User: What chemical problem does this site pose for a binder? The target is a glyoxalase/fosfomycin resistance/dioxygenase domain-containing protein from Pseudomonadota.

Target sequence: MEYDLAGMDVLFVAGFGPITQPAAASREFYVSALGLPLKPMPGNEEYLLTEHDALGGVKHFALWPLAQAAHSCFDADIWPDYLPVPQAWIEFEVRDIDSATDVLKARGYRLLVDNRMEPWGQTVTRLLSPEGLLTGITVTPWLRGEKE

The starting 94-residue minibinder: LLELLKSILPPTRQVRNIVDTIELNERFMEEYQRKIEKYERAAEEAGGGEAYEEAMRKLKRSQRQFKYSRANYLYLMEELIEIQRRREEEAARQ

In silico complex, binder last:
Amino acid sequence: MEYDLAGMDVLFVAGFGPITQPAAASREFYVSALGLPLKPMPGNEEYLLTEHDALGGVKHFALWPLAQAAHSCFDADIWPDYLPVPQAWIEFEVRDIDSATDVLKARGYRLLVDNRMEPWGQTVTRLLSPEGLLTGITVTPWLRGEKE
Amino acid sequence: LLELLKSILPPTRQVRNIVDTIELNERFMEEYQRKIEKYERAAEEAGGGEAYEEAMRKLKRSQRQFKYSRANYLYLMEELIEIQRRREEEAARQ
Repeated sequence: MEYDLAGMDVLFVAGFGPITQPAAASREFYVSALGLPLKPMPGNEEYLLTEHDALGGVKHFALWPLAQAAHSCFDADIWPDYLPVPQAWIEFEVRDIDSATDVLKARGYRLLVDNRMEPWGQTVTRLLSPEGLLTGITVTPWLRGEKE
Repeated sequence: LLELLKSILPPTRQVRNIVDTIELNERFMEEYQRKIEKYERAAEEAGGGEAYEEAMRKLKRSQRQFKYSRANYLYLMEELIEIQRRREEEAARQ
């Protein structure tokens, strides 16, 4: 019965990448040196992301500025100094975010974002992993097939 | 462009969710544009002090939210276009 209600059912990695600061060094490394197929997001050119199917093995790889992560997590311009600064982000798509979020809470994890539907269309729960990665569990409509 | 995509794509739950979110961001752009104008006026009227600083904080936040709402709109439109592109490629293989 507990397994029937546990609800942590990770389907795939929705995305991952570095958390960057506003410096040309990250762009030179990932785009120029590694040659990754990243392009600026229209309207938010500091966020660099892979085009669809442009990089094998990932659904979404992106350079996410630390300030934008702070906007997302805290509605703040600066990452709080009482938390470690994440070096990377990773998102795990889950079948049911209500159940998966409840599992994380029941296990005692501190959430930075608690089961929030975001204006870009994902529903997310976010926390720091033990390694300090900005970790998300997500439901992402454009990555899901139609259930009915 | 959005109306065209709505007319040619099947009304699946995936498509409907994306379209609803695009339309939400259109409303957010309008809302935050009005707030930008409101807080610009409030800052000018205050002229200084705590009222000015509060108006400027709200203005900065509203400008940021407008920027993100526009970026979300553009991104989701591209996702919707990509869904149609994949459907056309699949049809061409058959």

Reply: The site is mostly loops, mixing nonpolar methionine, proline and tryptophan side chains with histidines and acidic residues. A binder must cover the greasy parts while leaving the polar groups access to partners or water. This one approaches with its second and third helices. All structures and binding changes here are computed, and none is measured.

User: In the binder's third helix, K67 lies against target N44 and forms a salt bridge with E46. What does K67A do?

Reply: It ranks far worse than the start, with no reliable binding pose. Alanine has neither lysine's reach nor its charge, so it probably leaves this target loop unsupported.

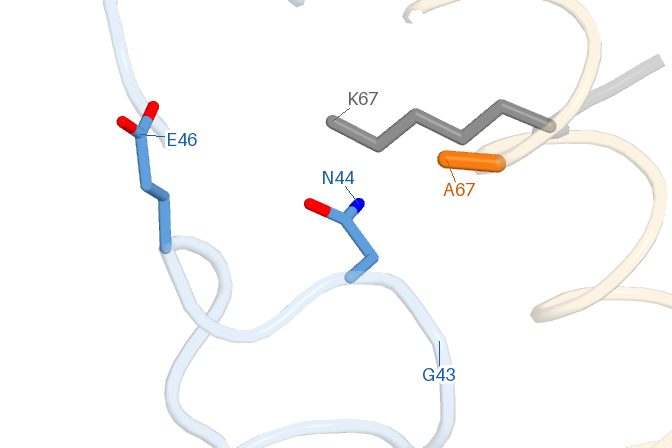
K67A near target G43, N44 and E46, with the old side chain gray, the new one orange and target residues blue. Throughout, dashed lines are the polar contacts of just the one model drawn; the text counts only contacts that most of the models share.

User: Binder N17, in the second helix, touches target P141, while binder Y68 rests on target Q68 and hydrogen-bonds to H71. How do N17K and Y68L fare?

Reply: This candidate is expected to be a much weaker binder, and its placement is uncertain. Leucine lacks tyrosine's ring and hydroxyl, a plausible cost, but the added lysine could also be responsible.

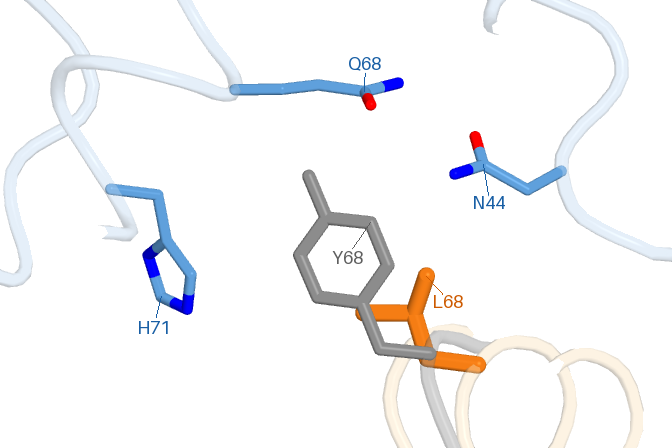
Y68L beside target N44, Q68 and H71.

User: What about R13E? That second-helix arginine has no consistent contact with the target.

Reply: It ranks better and becomes the working design. E13 touches target G145. Elsewhere, binder L24 and F28 gain contact with target M117, and binder R64 hydrogen-bonds to the backbone of D75. The charge reversal may help the helices settle, though the local contact explains little.

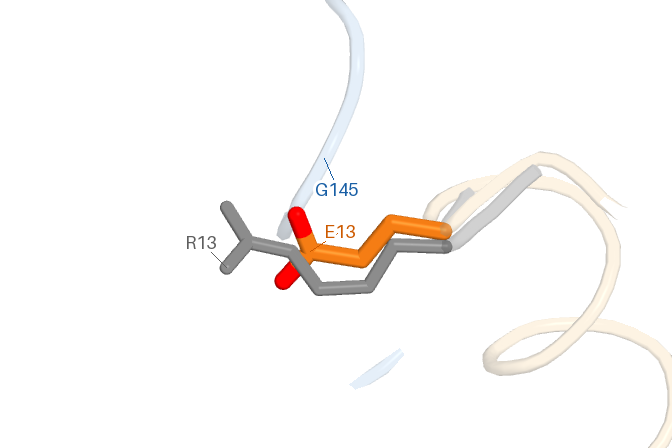
R13E next to target G145.

User: With E13 in place, binder F28 covers target M117 and P119, and binder E78 grazes P42 and H52. What happens with F28L and E78K?

Reply: The ranking falls far below the working design's, and no convincing complex emerges. Leucine may cover the nonpolar patch less well than a broad ring, but the charge reversal at 78 clouds that reading.

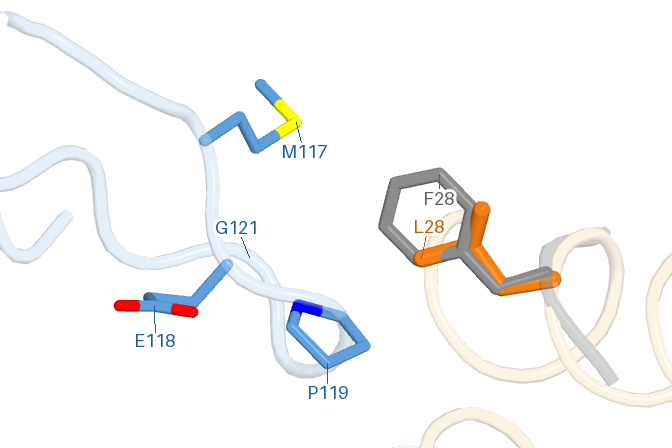
F28L near target M117, E118, P119 and G121.

User: Binder Q14 contacts target G145 and E146, and binder A71 sits against M41 and G43. How does Q14R with A71S compare?

Reply: Much weaker binding is expected, with no dependable pose. Serine may bring a hydroxyl into a snug spot with no partner for it, or arginine may disturb the other loop.

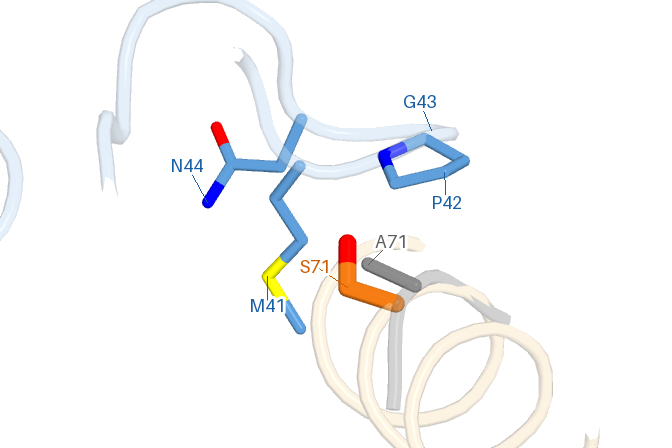
A71S against target M41, P42, G43 and N44.

User: In the working design, binder K67 touches target N44 without a steady salt bridge, and binder E78 skims P42 and H52. What about K67Q and E78P?

Reply: Together they rank far worse, leaving the pose unresolved. Proline tends to break a helix, and glutamine removes the charge near target E46. Either could be enough.

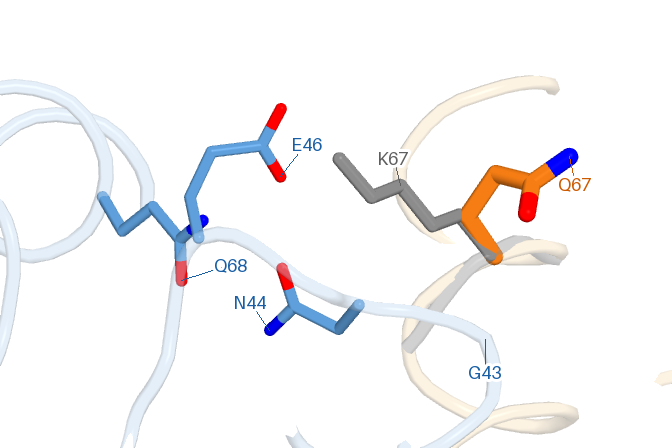
K67Q among target G43, N44, E46 and Q68.

User: Binder R64 lies on target H71, pairs with D75 and D77, and hydrogen-bonds to the D75 backbone. Binder Y68 bonds to H71 and touches target N44, Q68, P119 and W120. What follows from R64A and Y68H?

Reply: The candidate is expected to bind far more weakly and has no trustworthy pose. Both side chains shrink, which probably removes much of the packing around target H71.

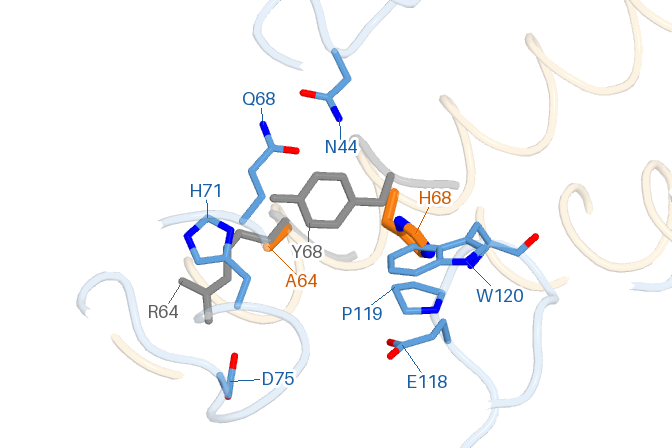
R64A and Y68H near target Q68, H71, D75, P119 and W120.

User: Binder N72 contacts target W120 and W142 and hydrogen-bonds to the W120 backbone. How does N72Q do?

Reply: It ranks far worse. Q72 retains only W142. Binder L24 also loses target M117, K60 loses its salt bridge to D77, and R61 no longer packs against D75. In this setting, the extra methylene seems to displace the amide and shift the wider interface.

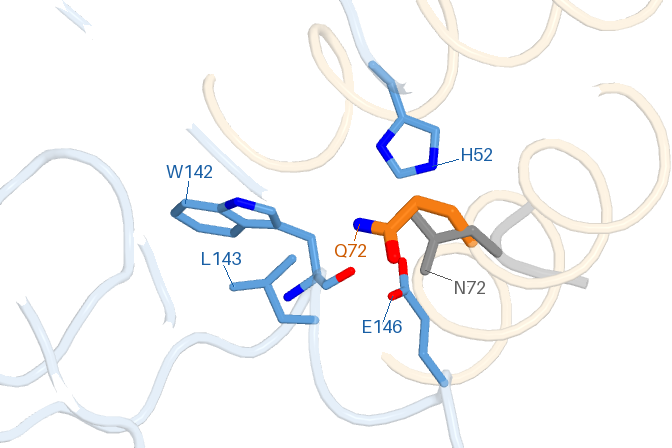
N72Q near target H52, W142, L143 and E146.

User: Binder K60 forms a salt bridge with target D77, and binder L74 rests on P42. What do K60Q and L74N do?

Reply: They give a far worse ranking and no clear binding mode. One removes a charge pair and the other puts a polar amide against a nonpolar proline ring; this candidate cannot separate their effects.

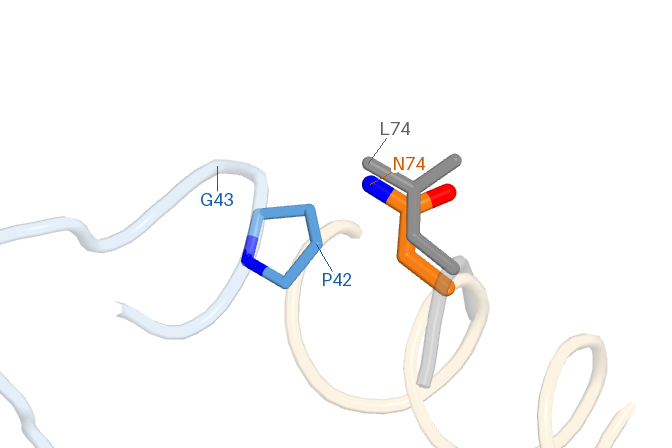
L74N beside target P42 and G43.

User: What about Y68D with E78Q? Binder Y68 spans target N44, Q68, H71, P119 and W120, while binder E78 only brushes P42 and H52.

Reply: Expect a much weaker binder. It adopts a different pose, where D68 touches target R116 and M117 and hydrogen-bonds to the M117 backbone, and Q78 has no lasting contact. A short, charged aspartate probably cannot fill the tyrosine's place, although Q78 may contribute.

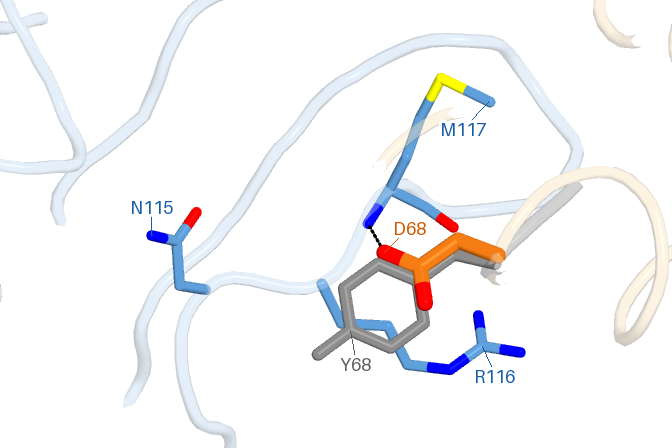
Y68D near target N115, R116 and M117.

User: Binder Y75 packs against target M41 and L49. What is the effect of Y75E?

Reply: That single mutation ranks far worse, and the binder cannot be placed with confidence. Methionine and leucine offer no compensation for burying a carboxylate, which likely compounds the loss of the ring.

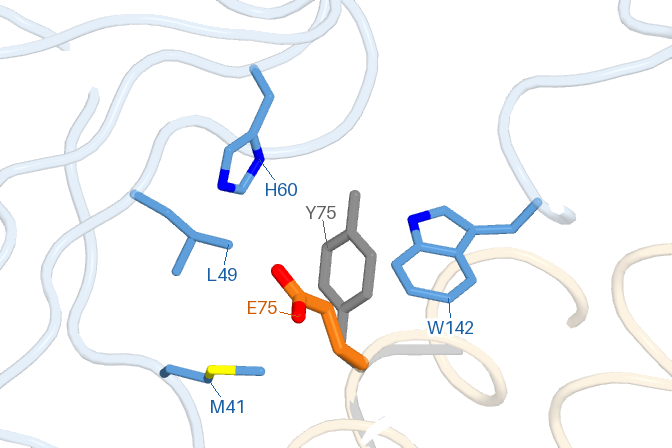
Y75E among target M41, L49, H60 and W142.

User: Binder R64 touches target H71, bonds to the D75 backbone and pairs with D75 and D77, whereas binder A91 has no regular target contact. How do R64W and A91L fare?

Reply: This candidate is expected to be a stronger binder, so both mutations enter the working design. W64 hydrogen-bonds to target H71 and lies across H71, D75, A76 and D77, while L91 stays off the interface. The broad indole plausibly more than repays the lost salt bridges, though its effect is not isolated.

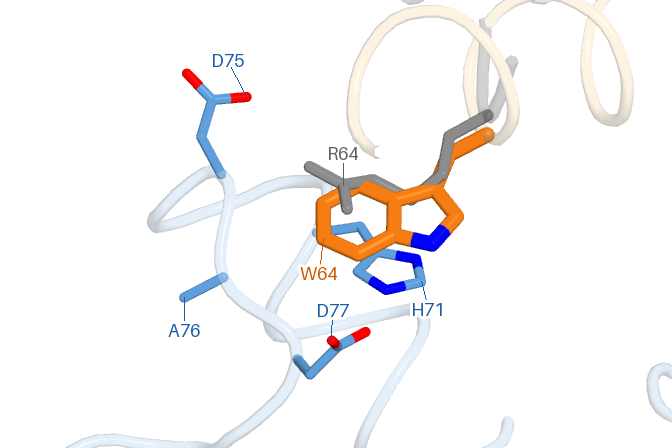
R64W against target H71, D75, A76 and D77.

User: Binder Q65 touches target P119. Binder Y68 contacts target N44, Q68, H71, P119 and W120, with its hydrogen bond to H71. What about Q65M and Y68H?

Reply: It ranks worse and is set aside. M65 still touches P119, but H68 keeps only P119 and W120. Histidine appears too short to reach across the site, although methionine may share the cost.

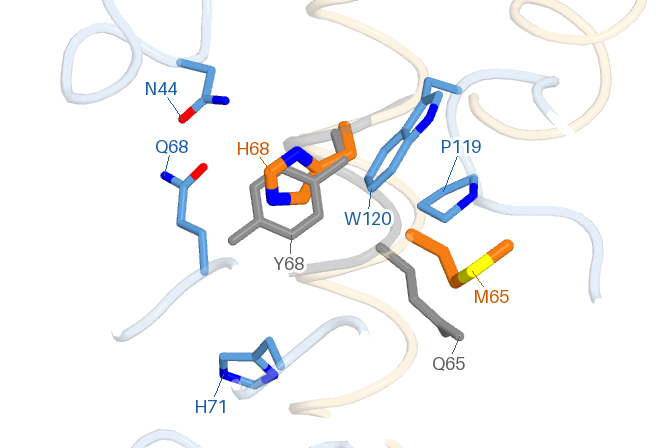
Q65M and Y68H near target N44, Q68, H71, P119 and W120.

User: Binder N25 and N72 both hydrogen-bond to the target W120 backbone, and N72 also touches W120 and W142. What happens with N25L and N72Q together?

Reply: The pair ranks better, and both are carried forward. L25 packs against W120, and Q72 contacts W120 and W142, so nonpolar contact may outweigh the lost hydrogen bonds. N72Q alone fared badly earlier, which suggests its effect depends on its surroundings, now including L25 and W64.

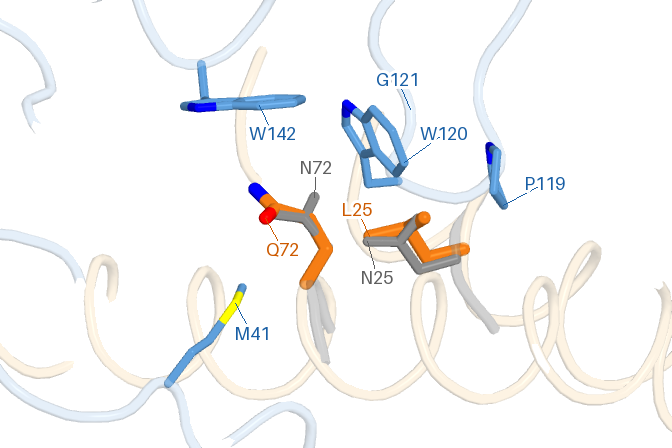
N25L and N72Q around target P119, W120, G121 and W142.

User: Binder W64 bonds to target H71 and covers D75, A76 and D77, while binder Y75 sits on M41 and L49. How about W64H with Y75V?

Reply: A far weaker binder is expected, with no credible pose. Both replacements cover less surface, and valine is also a poor helix former. Their separate costs are unknown.

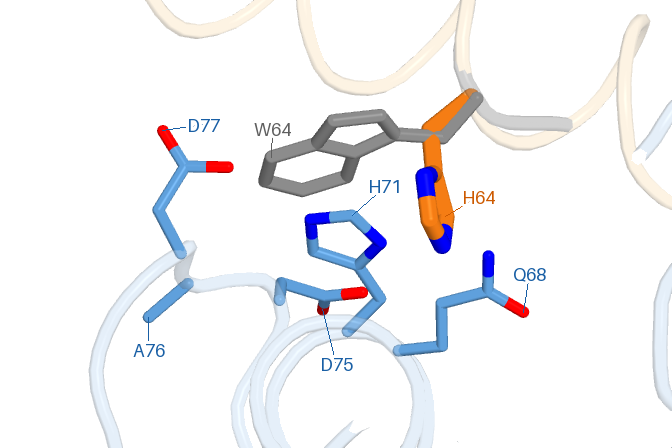
W64H near target Q68, H71, D75, A76 and D77.

User: Binder Q14 now makes only glancing contact with target R144, G145 and E146. What does Q14R do alone?

Reply: The ranking is essentially unchanged, and Q14 stays. R14 touches G145, while binder W64 loses its hydrogen bond to H71 and its contact with A76 and D77. This tolerance points toward A71S as the earlier problem, though the design has changed since.

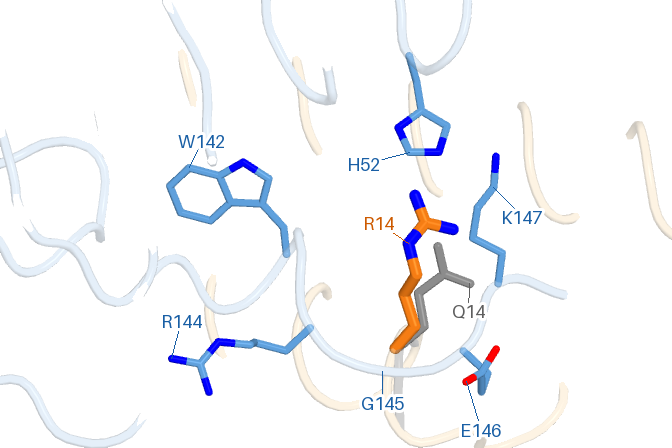
Q14R near target W142, R144, G145 and E146.

User: Binder K60 and R86 form salt bridges with target D77 and D53, respectively. What comes of K60P and R86A?

Reply: It ranks about level with the working design, which is retained. Neither new residue holds a target contact, while binder E13 gains contact and a backbone hydrogen bond with E146. These salt bridges seem dispensable or compensated, which casts suspicion on L74N in the earlier pairing with K60Q.

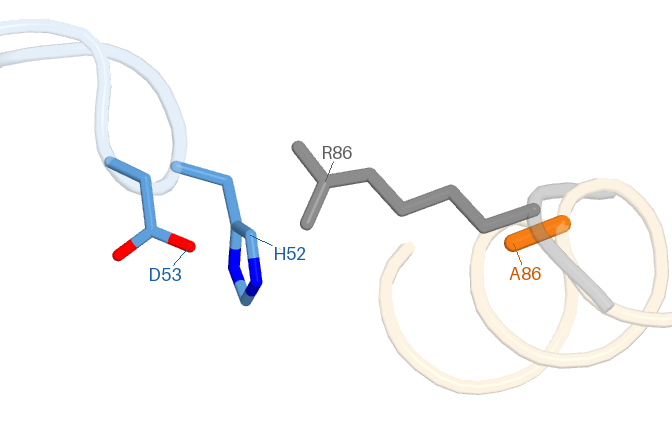
R86A beside target H52 and D53.

User: Which design comes out best overall?

Reply: The one carrying R13E, N25L, R64W, N72Q and A91L. It ranks far better than the start, and its predicted interface is confident.

Its sequence: LLELLKSILPPTEQVRNIVDTIELLERFMEEYQRKIEKYERAAEEAGGGEAYEEAMRKLKRSQWQFKYSRAQYLYLMEELIEIQRRREEELARQ

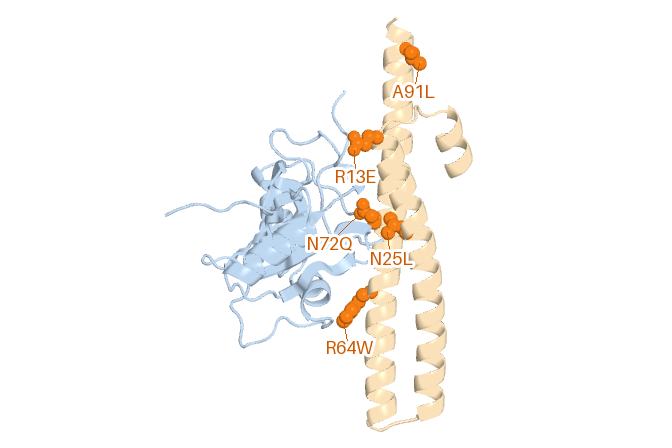
The final complex, with the target pale blue, the binder pale orange and side chains that differ from the start as orange spheres.

User: So what does this target want from a binder?

Reply: The predictions favor broad side chains along the third helix: tryptophan at binder 64 over target H71 and the D75 loop, tyrosine at 68 reaching from H71 to P119 and W120, and tyrosine at 75 on M41 and L49. They also favor lysine at 67 beside target N44. Paired mutations suggest, less firmly, keeping a small alanine at binder 71 and leucine at 74 against the loop from M41 to G43.

On the second helix, they favor glutamate over arginine at 13, and probably phenylalanine at 28 over target M117 and P119. Leucine at 25 and glutamine at 72 are favored as a pair around W120. Binder positions 14, 60 and 86 look more forgiving.

The changes to avoid, by these predictions, are shrinking the aromatic residues, putting acidic side chains at 68 or 75, cutting 67 back to alanine, and lengthening 72 without regard to its neighbors. Despite the site's acidic residues, close packing appears to matter more than pairing every charge.